# Editing a minibinder against a YCII-related domain-containing protein

The target is a bacterial YCII-related domain-containing protein.

Target sequence: MPKFLAVYTGTPPGPDAGPPSAEVIARGMKAWQDWMEQHASQIVDAGGPLGATKKASKAGVTDTKNNLSGYVIVEAASHDAAARLFENHPHFSIFPGEAVEIMTCPPIPTMD

Starting binder: SAAEERRRFNRLGRRQSLMAVFMVARLYVDDEDEFEEVMRAVRQFMRENTDDDVAAHEIYRGVVELYEKFNEIYEKFKRLREQ

Folding the sequences together gives this model.
């Protein structure tokens, strides 16, 4: 099946917003665990969080920021099918995340 | 085997639960010293929670405890910034 890179996006909440309550965190963690179990056969790489960003360019190596907070690699029959895996995902439905962006990962040709 | 599939599921559950805590921490913590203190707590949690025979509900309880430590760190630095 084709592979897709899914990237979790988010922006910091407003200056007066605090972190979610422990109850919200507990509910969101359970929902994320349930999501993973529901789709376990389609998870190619369970992924992980994304931290600090360095940028390598013609200007050399510098620190930078982006809005990417985590990733996962899935497989599905189509791009639309891969995107539908993330409908109502706890990242944005329970946790204060923005969205999940799902991209195609074309295979690298063999050098035979 | 069924036992190896169960252990794989427990590893994935642990990883995904931590992912949620990290992504919340990243949204609320932008100071390097504060984030490194959070990361230190996460690394300690991971060292203490390596047993793949531990079921997801036990991992869940441990991650809630890790989140409580995150909140303590966050409140500490918030108070320092407001002085």
């Amino acid at each position: 099946m084709p592979k897709f890179l899914a990237v979790y996006t988010g922006t910091p909440p407003g200056p007066d917003a605090g972190p979610p309550s422990a109850e919200v965190i507990a509910r969101g963690m359970k929902a994320w665990q349930d999501w993973m179990e529901q789709h376990a056969s389609q998870i190619v790489d369970a992924g992980g969080p994304l931290g600090a960003t360095k940028k390598a360019s013609k200007a050399g190596v510098t620190d930078t920021k982006n809005n990417l907070s985590g990733y996962v690699i899935v497989e599905a029959a189509s791009h639309d099918a891969a995107a539908r895996l993330f409908e109502n995902h706890p990242h944005f439905s329970i946790f204060p995340g923005e969205a999940v962006e799902i991209m195609t990962c074309p295979p690298i040709p063999t050098m035979d | 085997s069924a036992a190896e599939e169960r252990r794989r599921f427990n590893r994935l559950g642990r990883r995904q639960s931590l992912m949620a805590v990290f992504m919340v921490a990243r949204l609320y913590v932008d100071d390097e010293d504060e984030f490194e203190e959070v990361m230190r707590a996460v690394r300690q949690f991971m060292r203490e929670n390596t047993d793949d025979d531990v079921a997801a509900h036990e991992i869940y309880r441990g991650v809630v405890e890790l989140y409580e430590k995150f909140n303590e760190i966050y409140e500490k630095f918030k108070r320092l910034r407001e002085q």

All structures and effects on binding described here come from computational prediction, not laboratory measurement.

## Positions on binder helices 1 and 3

The first mutant changes Tyr28 to Phe in binder helix 1. The parent sequence, meaning the best design so far, has no reliable pose, so the tyrosine's contacts are unknown. Predicted affinity stays about level, and the edit is not kept. Phe28 lies against target Pro13, Gly18, Pro19, Pro20 and Pro96, though these contacts bring no evident advantage.

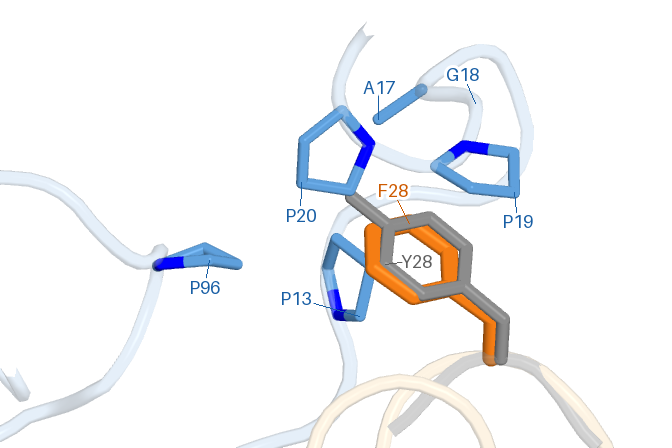
Tyr28 to Phe, with the old side chain gray, the new one orange, and target residues including Pro13, Pro19 and Pro96 blue. These views use one predicted model apiece and draw its polar contacts as dashes; the text goes by what most predictions agree on, which may be fewer bonds.

Next comes Tyr67 to Leu in helix 3, again with no known contacts beforehand. The computed effect on binding is roughly neutral. The pose remains uncertain, and Tyr67 stays.

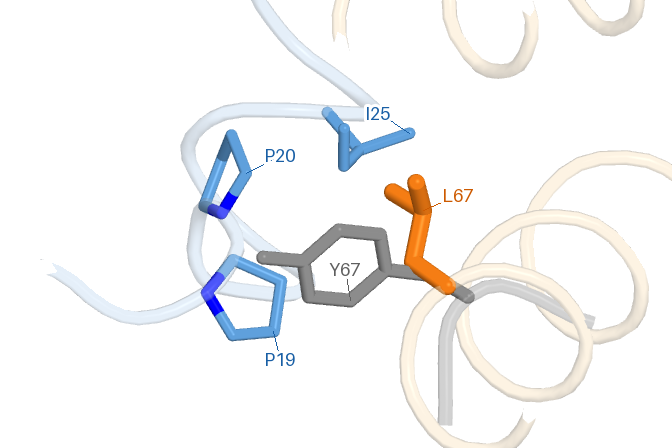
Tyr67 to Leu near target Pro19, Pro20 and Ile25, with the old binder overlaid on the new pose.

Arg26 to Trp replaces a charged helix 1 residue, its partners also unknown, with a large aromatic one. Predicted binding is weaker than for the parent sequence. Neither design is placed reliably enough to show why.

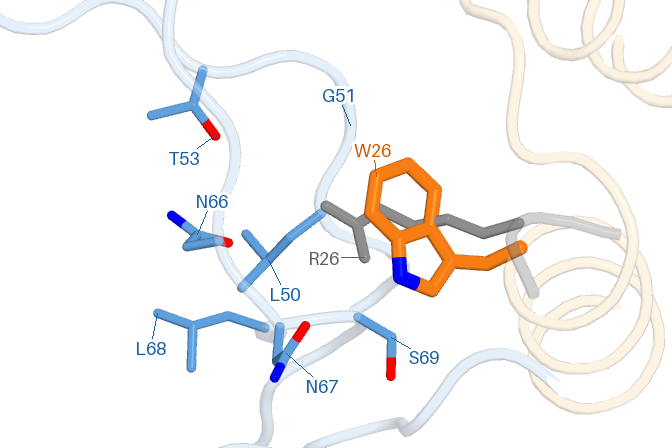
Arg26 to Trp near target Leu50, Asn66 and Leu68.

One mutant combines Ser17 to Leu in helix 1 with His57 to Glu and Asn71 to Leu in helix 3, all without established contacts. Modelled against the target, it shows a large gain in affinity and becomes the parent sequence. The binder now has a defined pose: Leu17 rests on target Met29 and Leu71 on target Pro19, while Glu57 has no lasting partner. Matching nonpolar surfaces probably helps, but no single edit can take the credit.

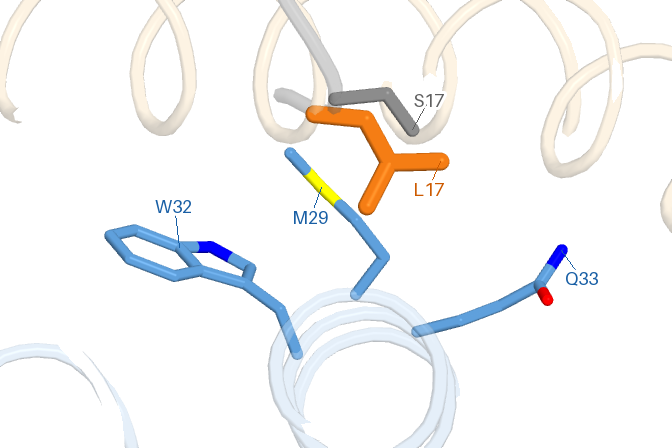
Ser17 to Leu beside target Met29, Trp32 and Gln33.

## Along the target helix

Phe9 to Lys alters a helix 1 ring that sits against target Met36, Glu37 and Ala40. The calculations indicate that this strongly disfavors complex formation. Lys9 finds no steady contact, binder Leu12 leaves target Met36 and Ala46, and binder Arg8 loses a hydrogen bond to the backbone of target Ile43. The ring likely anchors this end of the helix.

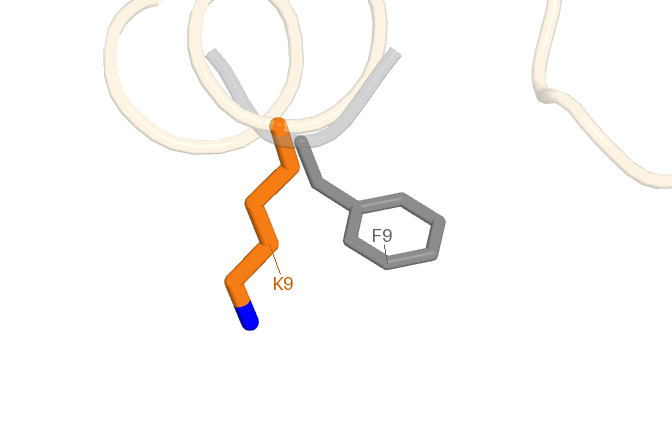
Phe9 to Lys, with the old binder overlaid on the new pose.

Tyr60 to Val shortens a helix 3 residue that contacts target Ala26, Met29 and Lys30 and hydrogen bonds to that alanine's backbone. Predicted affinity goes up, and the edit is carried forward. Val60 only grazes target Met29 and Gln33, so contacts alone do not explain the gain. Perhaps a smaller side chain lets the helices settle together more comfortably.

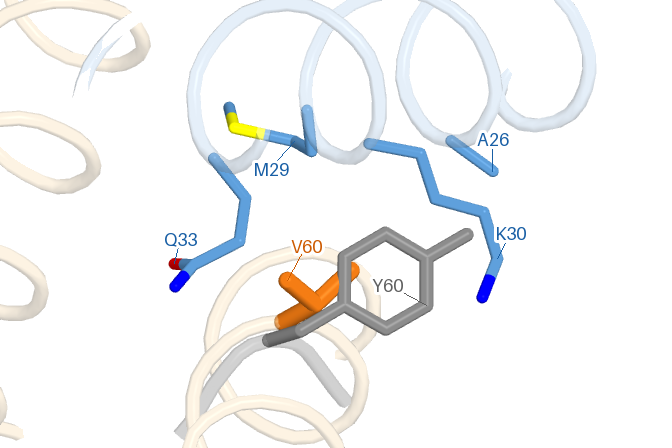
Tyr60 to Val facing target Ala26, Met29, Lys30 and Gln33.

## The target's loops and nearby surfaces

Three edits arrive together: Arg15 to Tyr, Tyr28 to Leu and Tyr74 to Trp. In the parent sequence, Arg15 hydrogen bonds to the backbone of target Gly47. Tyr28 covers target Pro13, Gly18, Pro19 and Pro20, bonding to that glycine's backbone, while Tyr74 leans on target Pro19. The predicted effect on binding is severely detrimental. No dependable pose survives, and the three contributions cannot be separated here.

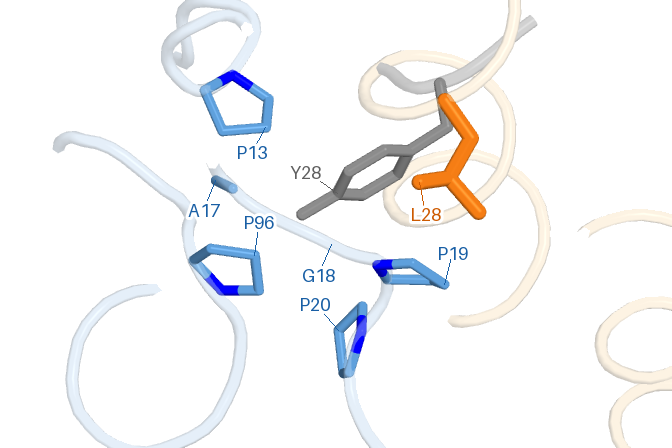
Tyr28 to Leu among target Pro13, Gly18, Pro19, Pro20 and Pro96.

Arg15 to Lys puts a different positive group in the position that bonds to target Gly47. Modelled binding strength is far below that of the parent sequence, and the pose becomes uncertain. Charge alone seems insufficient: arginine's reach and flat, hydrogen-donating tip may be what this backbone requires.

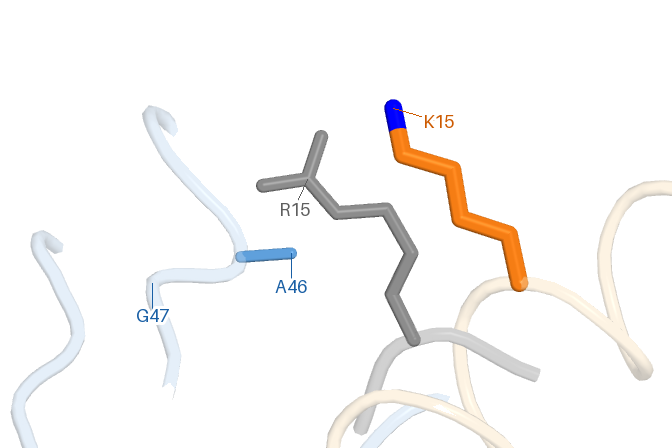
Arg15 to Lys beside target Ala46 and Gly47.

The next mutant carries Val21 to Phe, Met23 to His and Tyr28 to Ser. Beforehand, Val21 touches target Met29, Met23 nestles among target Tyr8, Trp32, Ser69 and His91, and Tyr28 covers the proline-rich loop. The result is a large loss in computed affinity. His23 keeps those neighbors and adds a hydrogen bond to target Ser69, but Phe21 merely brushes target Met29, and Ser28 scarcely reaches target Pro19. Uncovering the loop is one plausible cost.

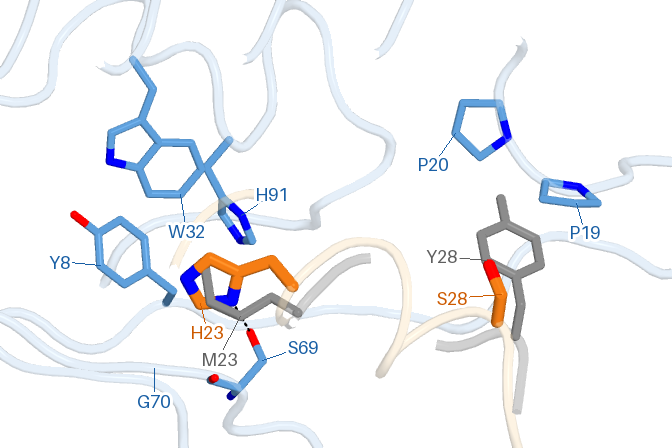
Met23 to His and Tyr28 to Ser, with target Tyr8, Pro19, Trp32, Ser69 and His91.

Met19 to Lys, Leu27 to Phe and Asp30 to Glu also come as a group. Met19 contacts target Tyr8, Gly48 and Pro49, Leu27 meets target Gly10 and Pro96, and Asp30, in a binder loop, forms a salt bridge with target Lys65. In the calculations, this mutant forms the complex much less readily. Lys19 loses target Tyr8, Phe27 moves to target Pro12, Gly14 and Pro15, and the salt bridge disappears. Any of these could contribute.

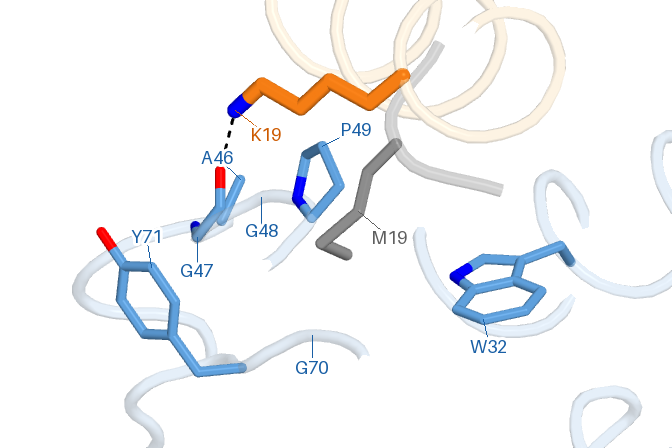
Met19 to Lys near target Trp32, Gly48, Pro49 and Tyr71.

Phe9 to Glu puts an acid in place of the ring on target Met36, Glu37 and Ala40. Predicted affinity drops sharply. Glu9 holds no stable contact, the pose shifts, and binder Leu12 again loses packing. Since both charges fare badly, the missing hydrophobic ring is the likelier cause than charge repulsion.

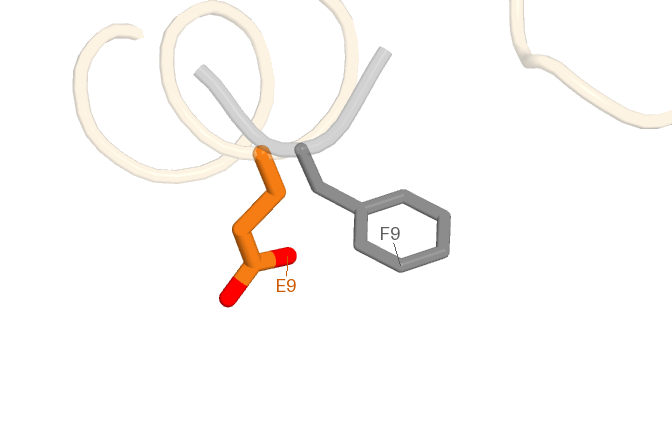
Phe9 to Glu, with the old binder superimposed on the new pose.

Tyr74 to Trp, this time alone, enlarges the helix 3 ring on target Pro19. The expected effect on binding is strongly unfavorable. Trp74 still touches that proline and adds target Gly18, while binder Met23 loses target His91. These modest changes do not readily explain so large a drop.

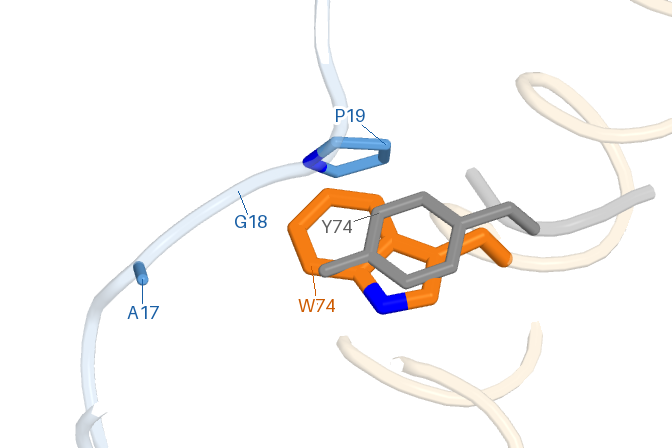
Tyr74 to Trp beside target Ala17, Gly18 and Pro19.

## Around target Trp32 and Met29

Met23 to Gly removes the side chain lying among target Tyr8, Trp32, Ser69 and His91. Binding is predicted to be weaker than for the parent sequence. Gly23 only skims target Ser69, and binder Phe9 and Leu12 lose some packing. New hydrogen bonds from binder Arg26 to the target backbone apparently cannot offset the vacated space, and glycine may also loosen the helix.

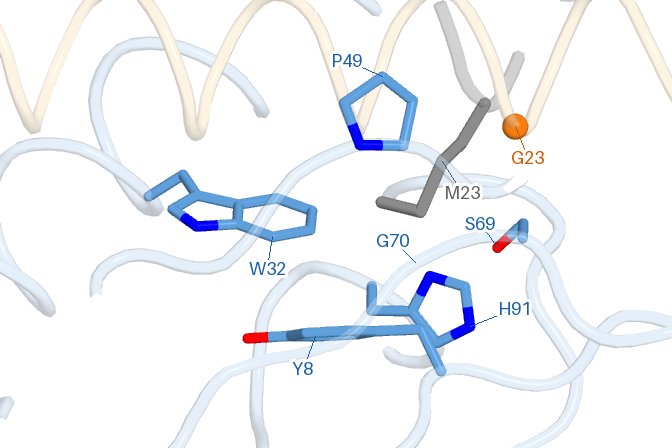
Met23 to Gly among target Tyr8, Trp32, Ser69 and His91.

Gln16 to Ile changes a helix 1 residue that touches target Met36 and hydrogen bonds to target Trp32 and the backbone of target Ala46. Modelled against the target, the mutant loses affinity. Ile16 contacts target Trp32 and Met36 but can make neither bond, which probably matters. Binder Glu57 also ends up near the like-charged target Glu37.

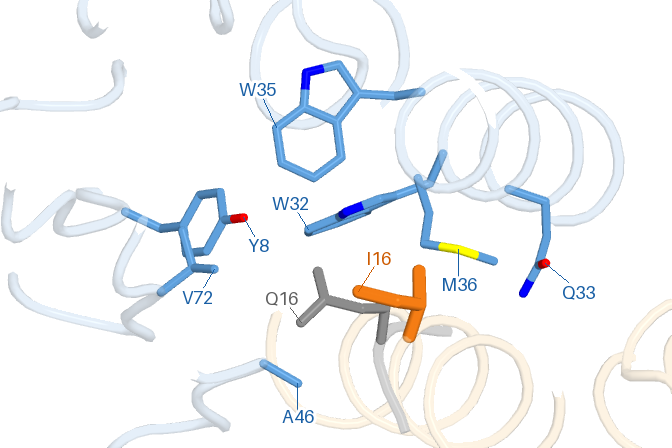
Gln16 to Ile beside target Trp32, Met36 and Ala46.

Val21 to Tyr introduces a ring where valine meets target Met29. The calculations weigh heavily against this complex. Tyr21 still reaches the methionine, but the binder shifts and its Phe9 comes away from target Met36, Glu37 and Ala40. The rigid ring may be too bulky for the original pose.

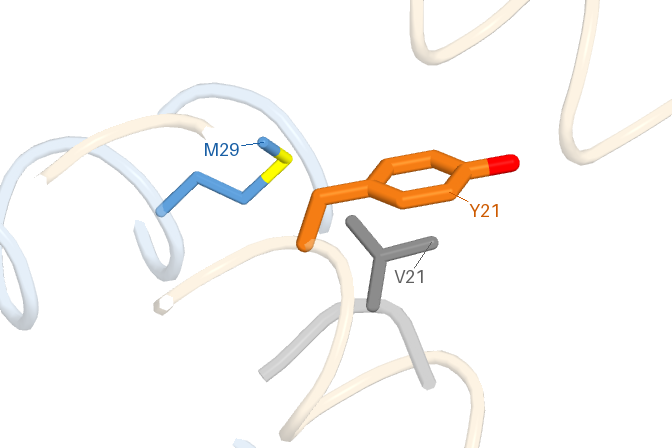
Val21 to Tyr next to target Met29.

Val21 to Leu offers a longer aliphatic side chain at the same contact with target Met29. Predicted affinity rises, and the edit is kept. Leu21 itself touches the methionine only lightly, but binder Ala20 now packs against it and binder Val24 reaches target Ile25, although binder Leu12 loses target Ile43. The benefit may therefore come through neighboring residues.

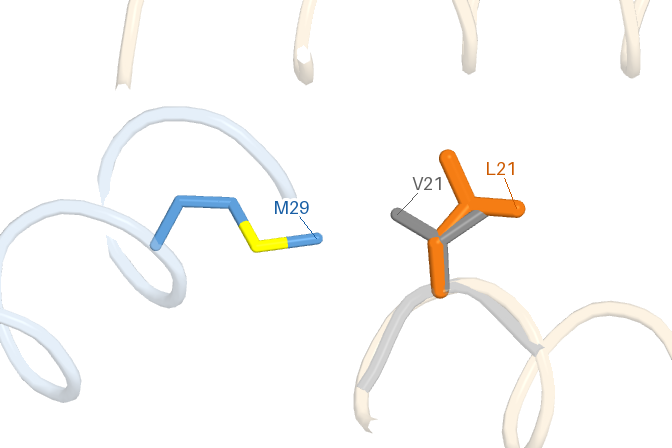
Val21 to Leu next to target Met29.

## The interface as a whole

The best design carries Ser17 to Leu, Val21 to Leu, His57 to Glu, Tyr60 to Val and Asn71 to Leu. It has a confidently modelled interface and is predicted to bind far better than the start.

Final binder: SAAEERRRFNRLGRRQLLMALFMVARLYVDDEDEFEEVMRAVRQFMRENTDDDVAAEEIVRGVVELYEKFLEIYEKFKRLREQ

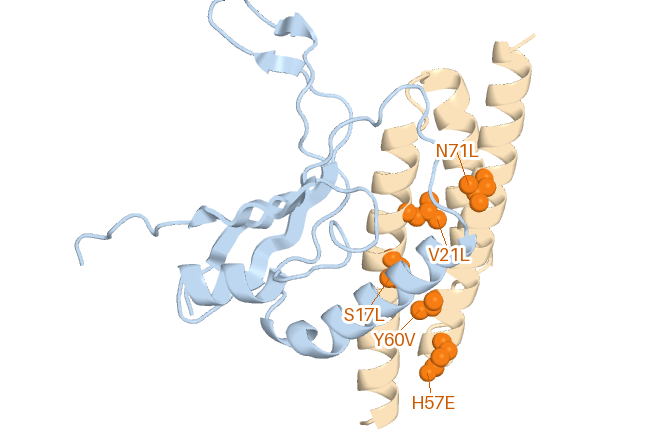
The final complex, with the target pale blue, the binder pale orange and side chains that differ from the start as orange spheres.

The predictions favor a mostly hydrophobic face on binder helix 1: Phe9 on the target helix, Leu17 against target Met29 and Trp32, and Met19 and Met23 around target Tyr8. They also favor two polar side chains for their hydrogen bonds, Arg15 and Gln16. The target's proline-rich loop is covered by binder Tyr28, Tyr67, Phe70, Leu71 and Tyr74, although not all were tested individually.

Near target Met29, the predictions prefer moderately sized aliphatic residues to rings, with leucine at binder position 21 and valine at 60. They argue against a charge at binder position 9, lysine at 15, isoleucine at 16, glycine at 23 and tryptophan at 74.